# Single-residue edits to a nanobody against a bacterial Nudix domain protein

A loop arginine, flanked in sequence by two acidic residues, was the most distinctive feature of the site studied here. The target was a bacterial Nudix hydrolase domain-containing protein, and the binder was a nanobody (VHH). No structure or outcome was measured: each effect on binding was judged from how a structure prediction model rated the interface.

Target sequence: MTEKKGFVRVRIGVLIFERDSILLVHHKKEDRDYWLLPGGGLEARESIEECARRELLEETGYEVAVKKLLFTSETLYPGRERHIMHMNFLAEITGGAPKKPEDERIVDHRFVPLSEFANYKFYPNIKEEIIRAARNNFEGGAEHLGLRWE

Starting nanobody: QVQLVESGGGLAKPGGSLRLSCVATGTDVRIRIMGWYRQAPGKDRELVAEINRFGFTNYADSVKGRFTISRDDAKNAVYLQMSDLKSEDTAVYYCNIRASRYLYTSRGSEDYWGQGTRVTVSS

The predicted pose of the binder on its target:
């Protein structure tokens, strides 16, 4: 046992829609190329709402308000070196304007029609749950999805 | 003011077809759930079909496979294509527009209804 990778992290991710499209961020670095919900790691001195607002401003330039918890899930990486609890919220844009991301790993953000979303390489593996929630107008209760390893 | 105007009703024979149209003014339909309800004499109003902002549809069991709902947001319109009509489809058909309460922020979520268009299916 040479090194412990640290803590259980909480990642806040938000689902934001314009018309029929969902806002995604494009993470591209070296040999990794995938899409994910905008958001990021919850810091010790901030609320969930503050985390979502900070991350969305940094990643997209949008100002947002959190509406409703939709999902929780858990990623426990092979070797147990990384452990992430995901909390995913419905949110809406309240202001701001799109800008280039402040994170080098994020190269773009895009509204993707939900009809095309299934074709995107997206992590964690929750695309079907997102689509099902959209089919039901987000009227169901929050759902714990369990372990979502790639 | 929000107004919903239905058209396309009328008399049809069993096995026939009709296409209902509903055009909305005074509201942005792009973020709304749009639908058709019907009410036969002596019965409660029932959902026939609805379509949400993503294009997902929901149909009453009695019309699945026979009716198709669609929307045209550029025309502020929702349509109901009715095929293989049966006598039990006879009713007044109402256009409805509603908000999803979780995607609608601060405004009251009013349902809007058209005046209705009559569909009669008889020999």
């Amino acid at each position: 046992m040479t090194e412990k990778k640290g803590f259980v992290r909480v990642r806040i991710g938000v689902l934001i829609f314009e018309r029929d499209s969902i806002l995604l961020v494009h993470h591209k670095k070296e040999d990794r190329d995938y899409w994910l919900l905008p958001g990021g790691g919850l810091e010790a001195r901030e609320s969930i709402e503050e985390c979502a607002r900070r991350e969305l401003l940094e990643e997209t330039g949008y100002e947002v308000a959190v509406k409703k918890l939709l999902f929780t899930s858990e990623t426990l990486y092979p070797g147990r070196e990384r452990h992430i609890m995901h909390m995913n919220f419905l949110a809406e844009i309240t202001g701001g304007a799109p800008k280039k991301p402040e994170d080098e790993r994020i190269v773009d953000h895009r509204f993707v029609p939900l009809s095309e979303f299934a074709n995107y390489k997206f992590y964690p593996n929750i695309k079907e749950e997102i689509i099902r929630a959209a089919r039901n107008n987000f009227e169901g209760g929050a759902e714990h999805l369990g372990l979502r390893w790639e | 003011q929000v107004q919903l105007v239905e058209s396309g009703g009328g008399l049809a024979k069993p096995g026939g077809s009709l296409r209902l149209s509903c055009v909305a003014t005074g509201t942005d339909v792009r973020i709304r759930i749009m639908g058709w309800y019907r009410q036969a004499p002596g019965k409660d109003r029932e959902l026939v079909a609805e379509i949400n902002r993503f294009g997902f549809t929901n149909y009453a069991d009695s019309v699945k496979g026979r009716f198709t709902i669609s929307r045209d947001d550029a025309k502020n319109a929702v349509y109901l294509q009715m095929s293989d009509l049966k006598s039990e489809d006879t009713a007044v058909y109402y256009c409805n527009i509603r908000a999803s309460r979780y995607l609608y922020t601060s405004r009251g979520s009013e349902d809007y209804w058209g005046q209705g268009t009559r569909v009669t299916v008889s020999s």

Residues were numbered sequentially along each chain, without an antibody numbering scheme. The target's arginine was Arg19. The site also included nonpolar residues from strands (Phe17, Leu90) and helices (Leu114, Ile131, Ala134), and a loop bearing Asn137, Phe138 and Glu139. All three of the nanobody's binding loops, CDR1 to CDR3, reached this surface. A script chose the edits, and each mutant was compared with the baseline, meaning the best design up to that point.

## 1. I31V

I31V, in CDR1, left the design about level with the baseline by the score. Neither Ile31 nor the shorter valine made steady contact with the target, which may explain why removing one carbon mattered so little. Elsewhere, the binder's Asn52 lost its packing against the target's Asn137. The edit was not kept.

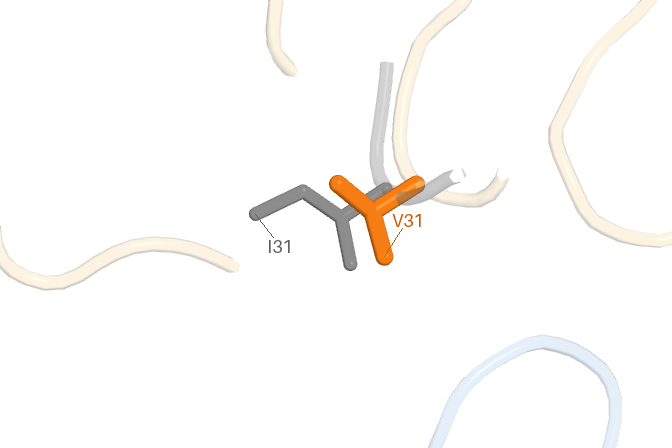
The I31V edit, with no target residue near enough to draw; in the close-ups, the old side chain is gray, the new one orange and target residues blue. Here and below, any dashes link polar atoms that lie close in one sampled model; the text goes by what most predictions agree on, which may be fewer bonds.

## 2. Y104G

The CDR3 edit Y104G gave a mutant that was expected to be a stronger binder. Tyr104 had only grazed the target's Lys67, and glycine had similarly faint contact with Lys67 and Glu92. These contacts did not explain the gain. Shedding a bulky, little-used ring, or giving the backbone more freedom, may have helped the loop settle. This mutant became the baseline.

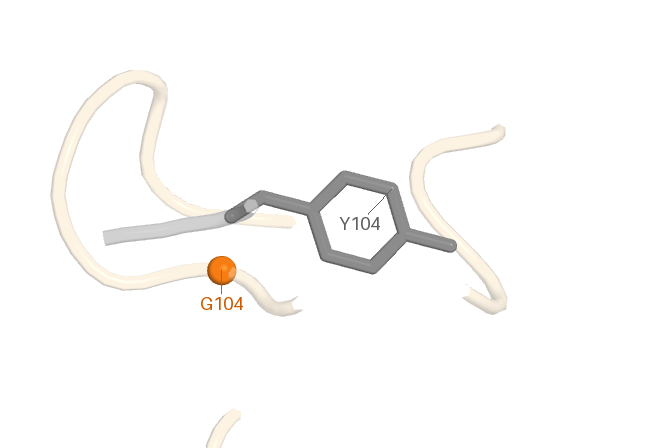
The Y104G edit, with no target residue close enough to appear.

## 3. F56D

With F56D, in CDR2, the design was far inferior by the score. Phe56 had rested against the target's Leu114, Ile131, Ala134 and Arg135, whereas the mutant could not be placed on the target with confidence. Aspartate is small, charged and costly to strip of water, so it probably suited this largely nonpolar helical patch poorly, even with Arg135 nearby. Phe56 was retained.

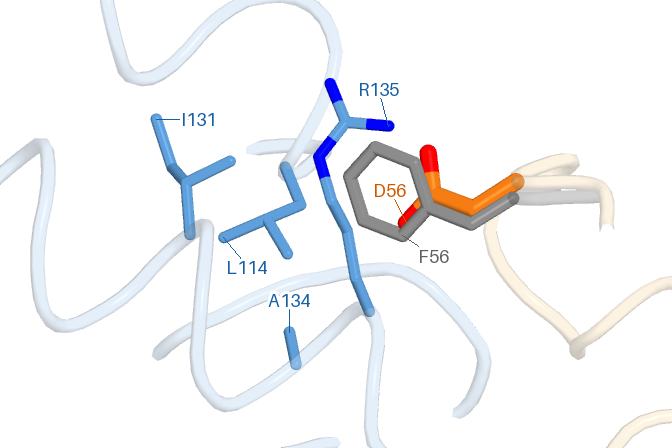
F56D laid onto the earlier design's pose, with target residues Leu114, Ile131, Ala134 and Arg135.

## 4. N52Y

The N52Y mutant, also altered in CDR2, was expected to be a much weaker binder. Asn52 had formed hydrogen bonds to the target's Asn137 and to the backbone of Ala134. With tyrosine, no reliable binding arrangement emerged. Its hydroxyl can form hydrogen bonds, but it lies at the end of a long, rigid side chain and probably could not stand in for the compact amide. The edit was discarded.

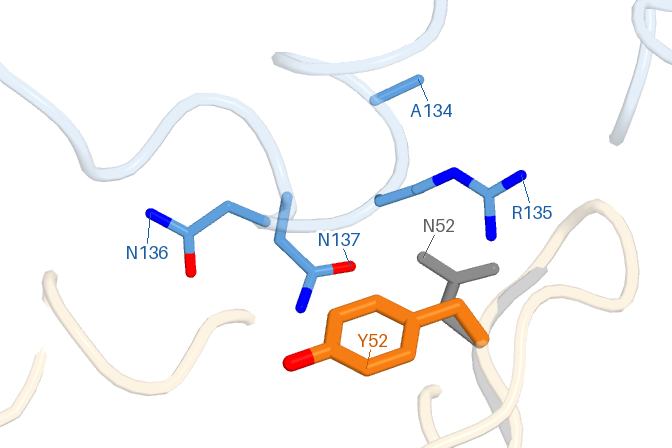
N52Y superimposed on the earlier design's pose, with target residues Ala134, Arg135, Asn136 and Asn137.

## 5. R53D

R53D reversed a charge in CDR2, and the result was far inferior to the baseline by the score. Arg53 had lain against the target's Arg19 and formed a hydrogen bond to its backbone; the mutant's position on the target was uncertain. Although an acid might seem a natural partner for Arg19, aspartate lacks arginine's reach and its hydrogen-bond donors. It may also have been repelled by the target's neighboring Glu18 and Asp20. Arg53 stayed.

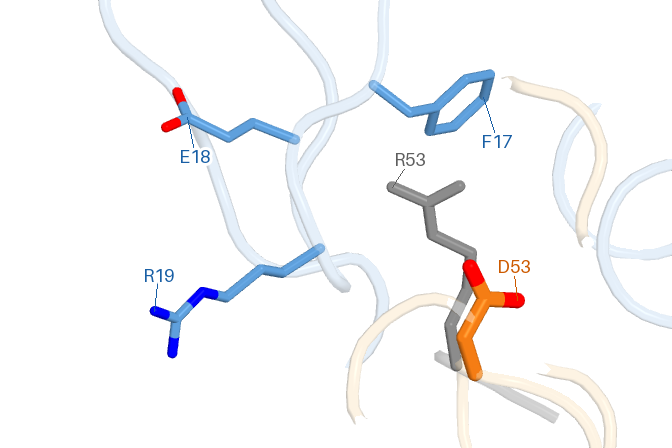
The R53D edit beside target residues Phe17, Glu18 and Arg19.

## 6. F56I

A much weaker binder was expected from F56I. The contacts of Phe56 with the target's Leu114, Ile131, Ala134 and Arg135 gave way to an unreliable prediction of the complex. Because isoleucine is also nonpolar, hydrophobicity alone appeared insufficient here. A smaller, branched side chain probably could not cover the patch as the flat ring had. The baseline was unchanged.

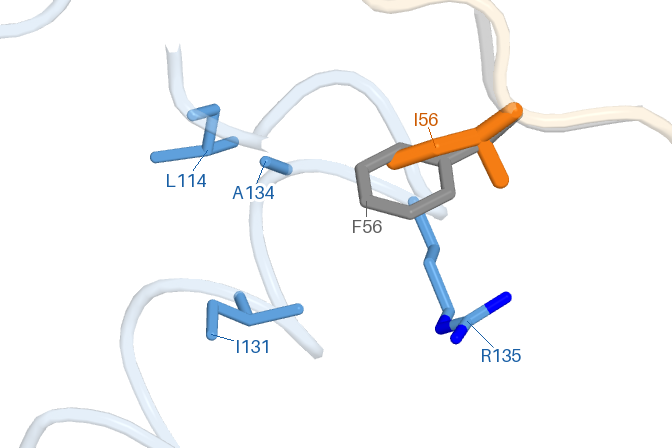
F56I placed on the earlier design's pose, with target residues Leu114, Ile131, Ala134 and Arg135.

## 7. N52A

N52A made the design markedly inferior by the score. Alanine's side chain cannot form the hydrogen bonds that Asn52 had made to the target's Asn137 and Ala134 backbone, and the mutant found no convincing placement. Since a small residue fared poorly just as tyrosine had, excess bulk could not be the whole explanation, and loss of the amide was the likelier common cause. The edit was dropped.

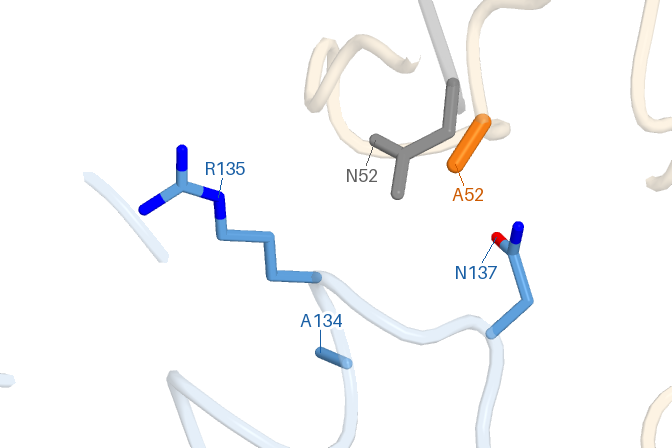
The N52A edit with target residues Ala134, Arg135 and Asn137.

## 8. F54L

The CDR2 mutant F54L was expected to be a far weaker binder than the baseline. Phe54 had touched the target's Phe17, Asp20, Leu114, Ala134 and Phe138. Leucine still reached Phe17, Ala134 and Phe138, but not Asp20 or Leu114. The binder's Arg53 also lost its hydrogen bond to the Arg19 backbone, and its Arg30 no longer lay against Arg19. This suggested that the ring both filled the space among these residues and positioned nearby parts of the binder. Phe54 was kept.

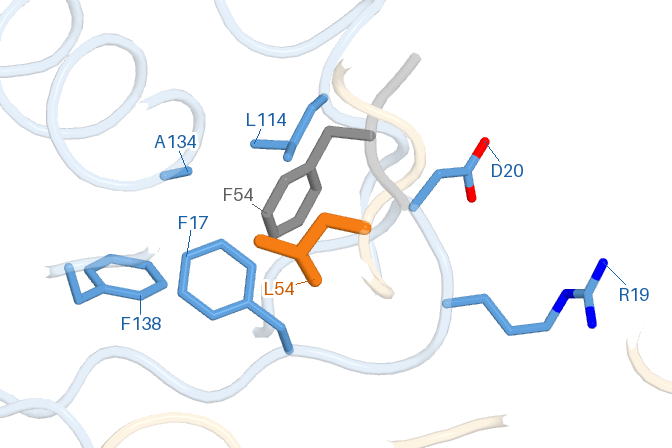
The F54L edit among target residues Phe17, Arg19, Asp20, Leu114, Ala134 and Phe138.

## 9. N52M

By the score, N52M was greatly inferior. Methionine is flexible but largely nonpolar, offering no good substitute for the hydrogen bonds from Asn52 to the target's Ala134 backbone and Asn137, and the complex was again poorly defined. Together with tyrosine and alanine, it pointed to a need for a short polar side chain with the right geometry. Asn52 remained in place.

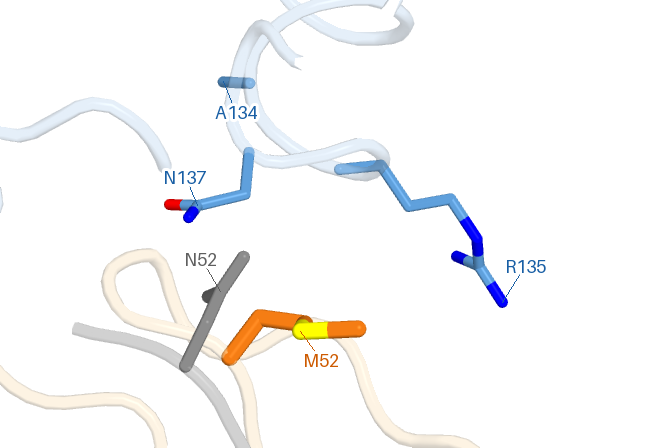
The N52M edit near target residues Ala134, Arg135 and Asn137.

## 10. F56L

F56L yielded a design expected to be a substantially weaker binder. Where Phe56 had covered the target's Leu114, Ile131, Ala134 and Arg135, leucine gave no dependable docking arrangement. Leucine branches farther from the backbone than isoleucine does, so the branch point seemed less important than the missing breadth of the aromatic ring. The edit was not adopted.

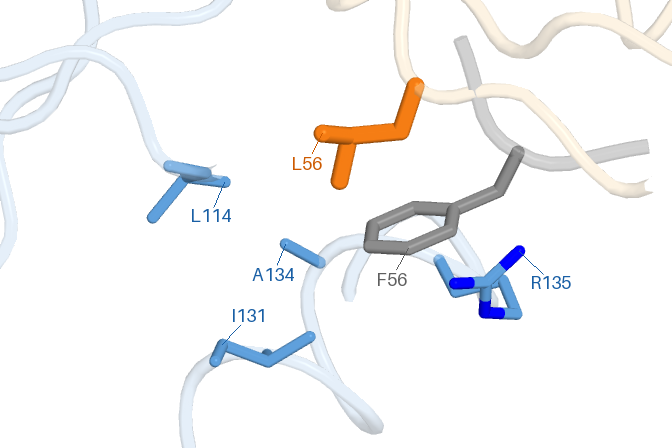
The F56L edit with target residues Leu114, Ile131, Ala134 and Arg135.

## 11. R101P

The R101P mutant, altered in CDR3, was superior by the score. Arg101 had made only marginal contact with the target's Glu139, whereas proline sat against both Asn137 and Glu139. The gain came despite the loss of a salt bridge between the binder's Arg98 and Glu139. Proline restricts the backbone, and it may have held the loop in a shape that fitted this edge of the site. The new baseline carried Y104G and R101P.

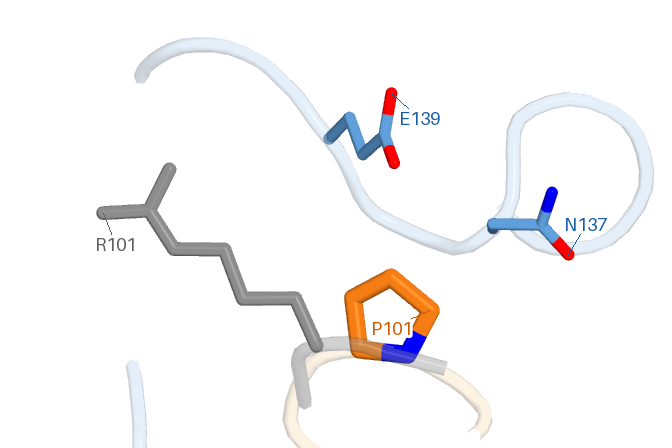
The R101P edit next to target residues Asn137 and Glu139.

## 12. I33N

I33N, in CDR1, was expected to make the nanobody a weaker binder. Ile33 had leaned on the target's Asn137, and asparagine formed a hydrogen bond to it instead. The binder's Asn52 gained a hydrogen bond to the Arg135 backbone, and the Arg98 salt bridge to Glu139 returned. However, Pro101 lost its packing against Asn137 and Glu139, as did Tyr102 against the target's Phe138. The added polar bonds apparently did not repay the lost close fit, perhaps because such groups already bond well to water. Ile33 was retained.

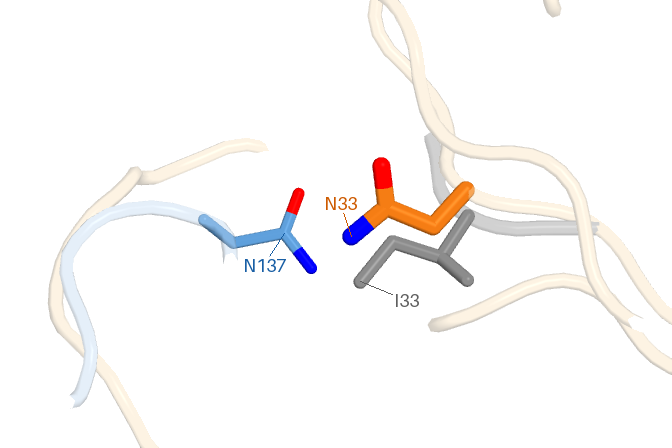
The I33N edit with target residue Asn137.

## 13. F56L

F56L, now made on the baseline containing Pro101, was again far inferior by the score. The packing of Phe56 against the target's Leu114, Ile131, Ala134 and Arg135 was once more replaced by an uncertain placement. The altered CDR3 evidently could not compensate for the missing ring, and the baseline stood.

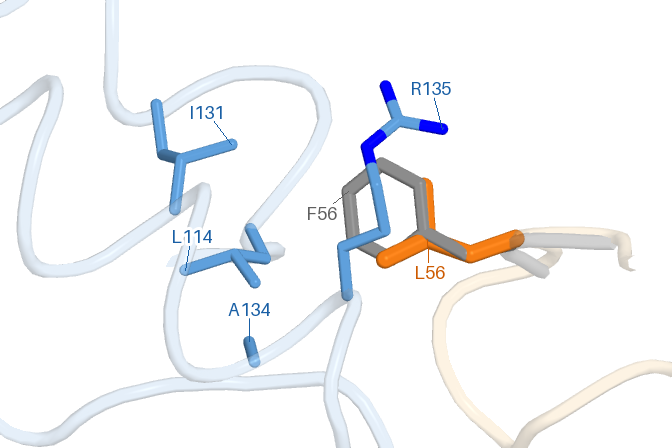
F56L overlaid on the earlier design's pose, with target residues Leu114, Ile131, Ala134 and Arg135.

## 14. F54I

The F54I mutant was expected to be a much weaker binder. Phe54 had spanned the target's Phe17, Asp20, Leu114, Ala134 and Phe138, but with isoleucine no trustworthy complex was predicted. As with leucine at this position, a smaller aliphatic group probably could not reproduce the ring's reach or its fit against the target's phenylalanines. The edit was set aside.

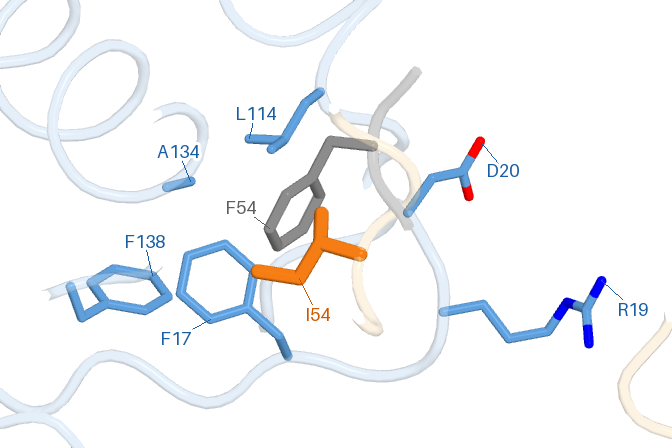
The F54I edit among target residues Phe17, Arg19, Asp20, Leu114, Ala134 and Phe138.

## 15. R30G

R30G, in CDR1, produced a design expected to be a stronger binder. Arg30 had pressed against the target's Arg19, bringing two positive charges together, while glycine only brushed it. Asp73 of the binder's framework gained a salt bridge to Arg19, and Arg98 regained its bridge to Glu139. Meanwhile, Pro101 lost its packing against Asn137 and Glu139, and the binder's Leu103 lost contact with the target's Phe17. Removing the arginine probably relieved repulsion and freed Arg19 to pair with an acid. R30G joined the baseline.

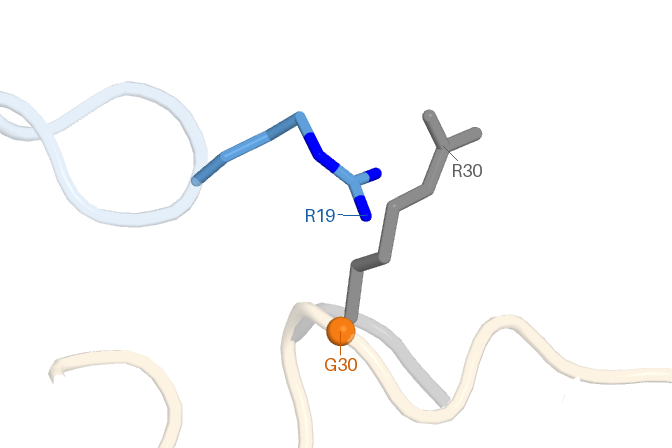
The R30G edit beside target residue Arg19.

## 16. M34V

With M34V, in CDR1, the design was essentially unchanged by the score. Neither methionine nor valine held a steady contact with the target, consistent with a position that contributed little to the interface directly. The edit was not carried forward.

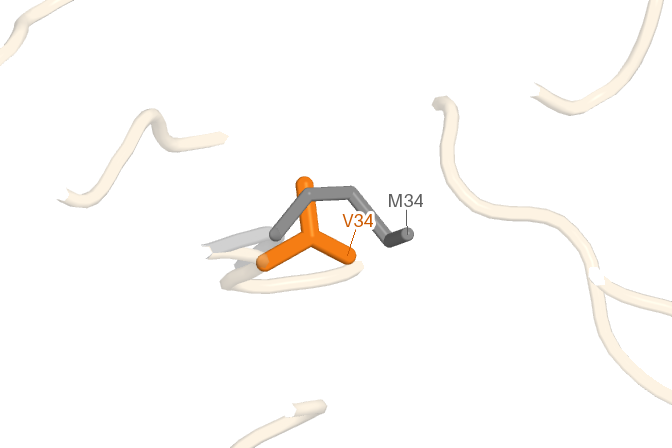
The M34V edit, with no target residue within drawing range.

## The final design

The best design overall combined Y104G, R101P and R30G. It was far superior to the starting nanobody by the score, and its interface was predicted with confidence.

Final nanobody: QVQLVESGGGLAKPGGSLRLSCVATGTDVGIRIMGWYRQAPGKDRELVAEINRFGFTNYADSVKGRFTISRDDAKNAVYLQMSDLKSEDTAVYYCNIRASPYLGTSRGSEDYWGQGTRVTVSS

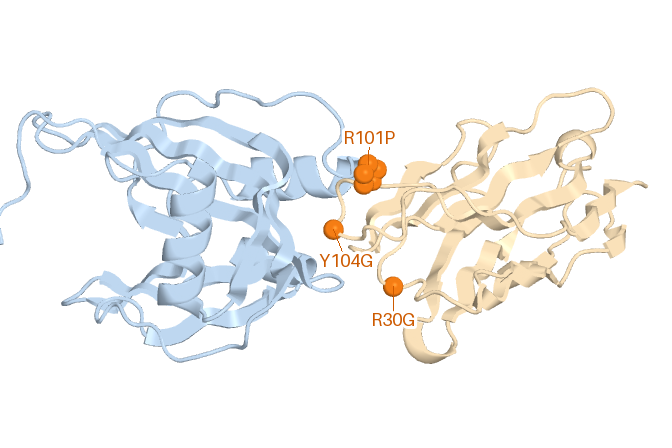
The whole final complex, with the target in pale blue, the binder in pale orange and the side chains that differ from the start as orange spheres.

## What the target wants from a binder

The predictions favored an interface built on CDR2. Phe54 lay among the target's Phe17, Asp20, Leu114, Ala134 and Phe138, and Phe56 covered Leu114, Ile131, Ala134 and Arg135. Both positions appeared to need a broad aromatic ring, although other aromatic residues were not tried. Position 52 favored asparagine's short amide, bonded to Asn137 and the Ala134 backbone. Position 53 favored arginine, which lay along Arg19 and bonded to its backbone.

Around this core, the predictions favored acidic partners for the target's Arg19. In the final model, the binder's Asp28 and Asp73 formed salt bridges to it, Ile31 rested against it, and position 30 was glycine. On the target's Asn137 to Glu139 loop, the binder's nonpolar Ile33 and Leu103 met Asn137, Leu103 and Tyr102 met Phe138, and Arg98 paired with Glu139. Tyr102 also reached the target's Lys68. Proline at binder position 101 and glycine at 104 were preferred, possibly for their effect on loop shape, since neither made firm contact in the final model.

The changes to avoid, according to the predictions, were smaller aliphatic residues at binder positions 54 and 56, aspartate at 53 or 56, loss of the amide at 52, asparagine in place of Ile33, and an arginine at 30 crowding the target's Arg19.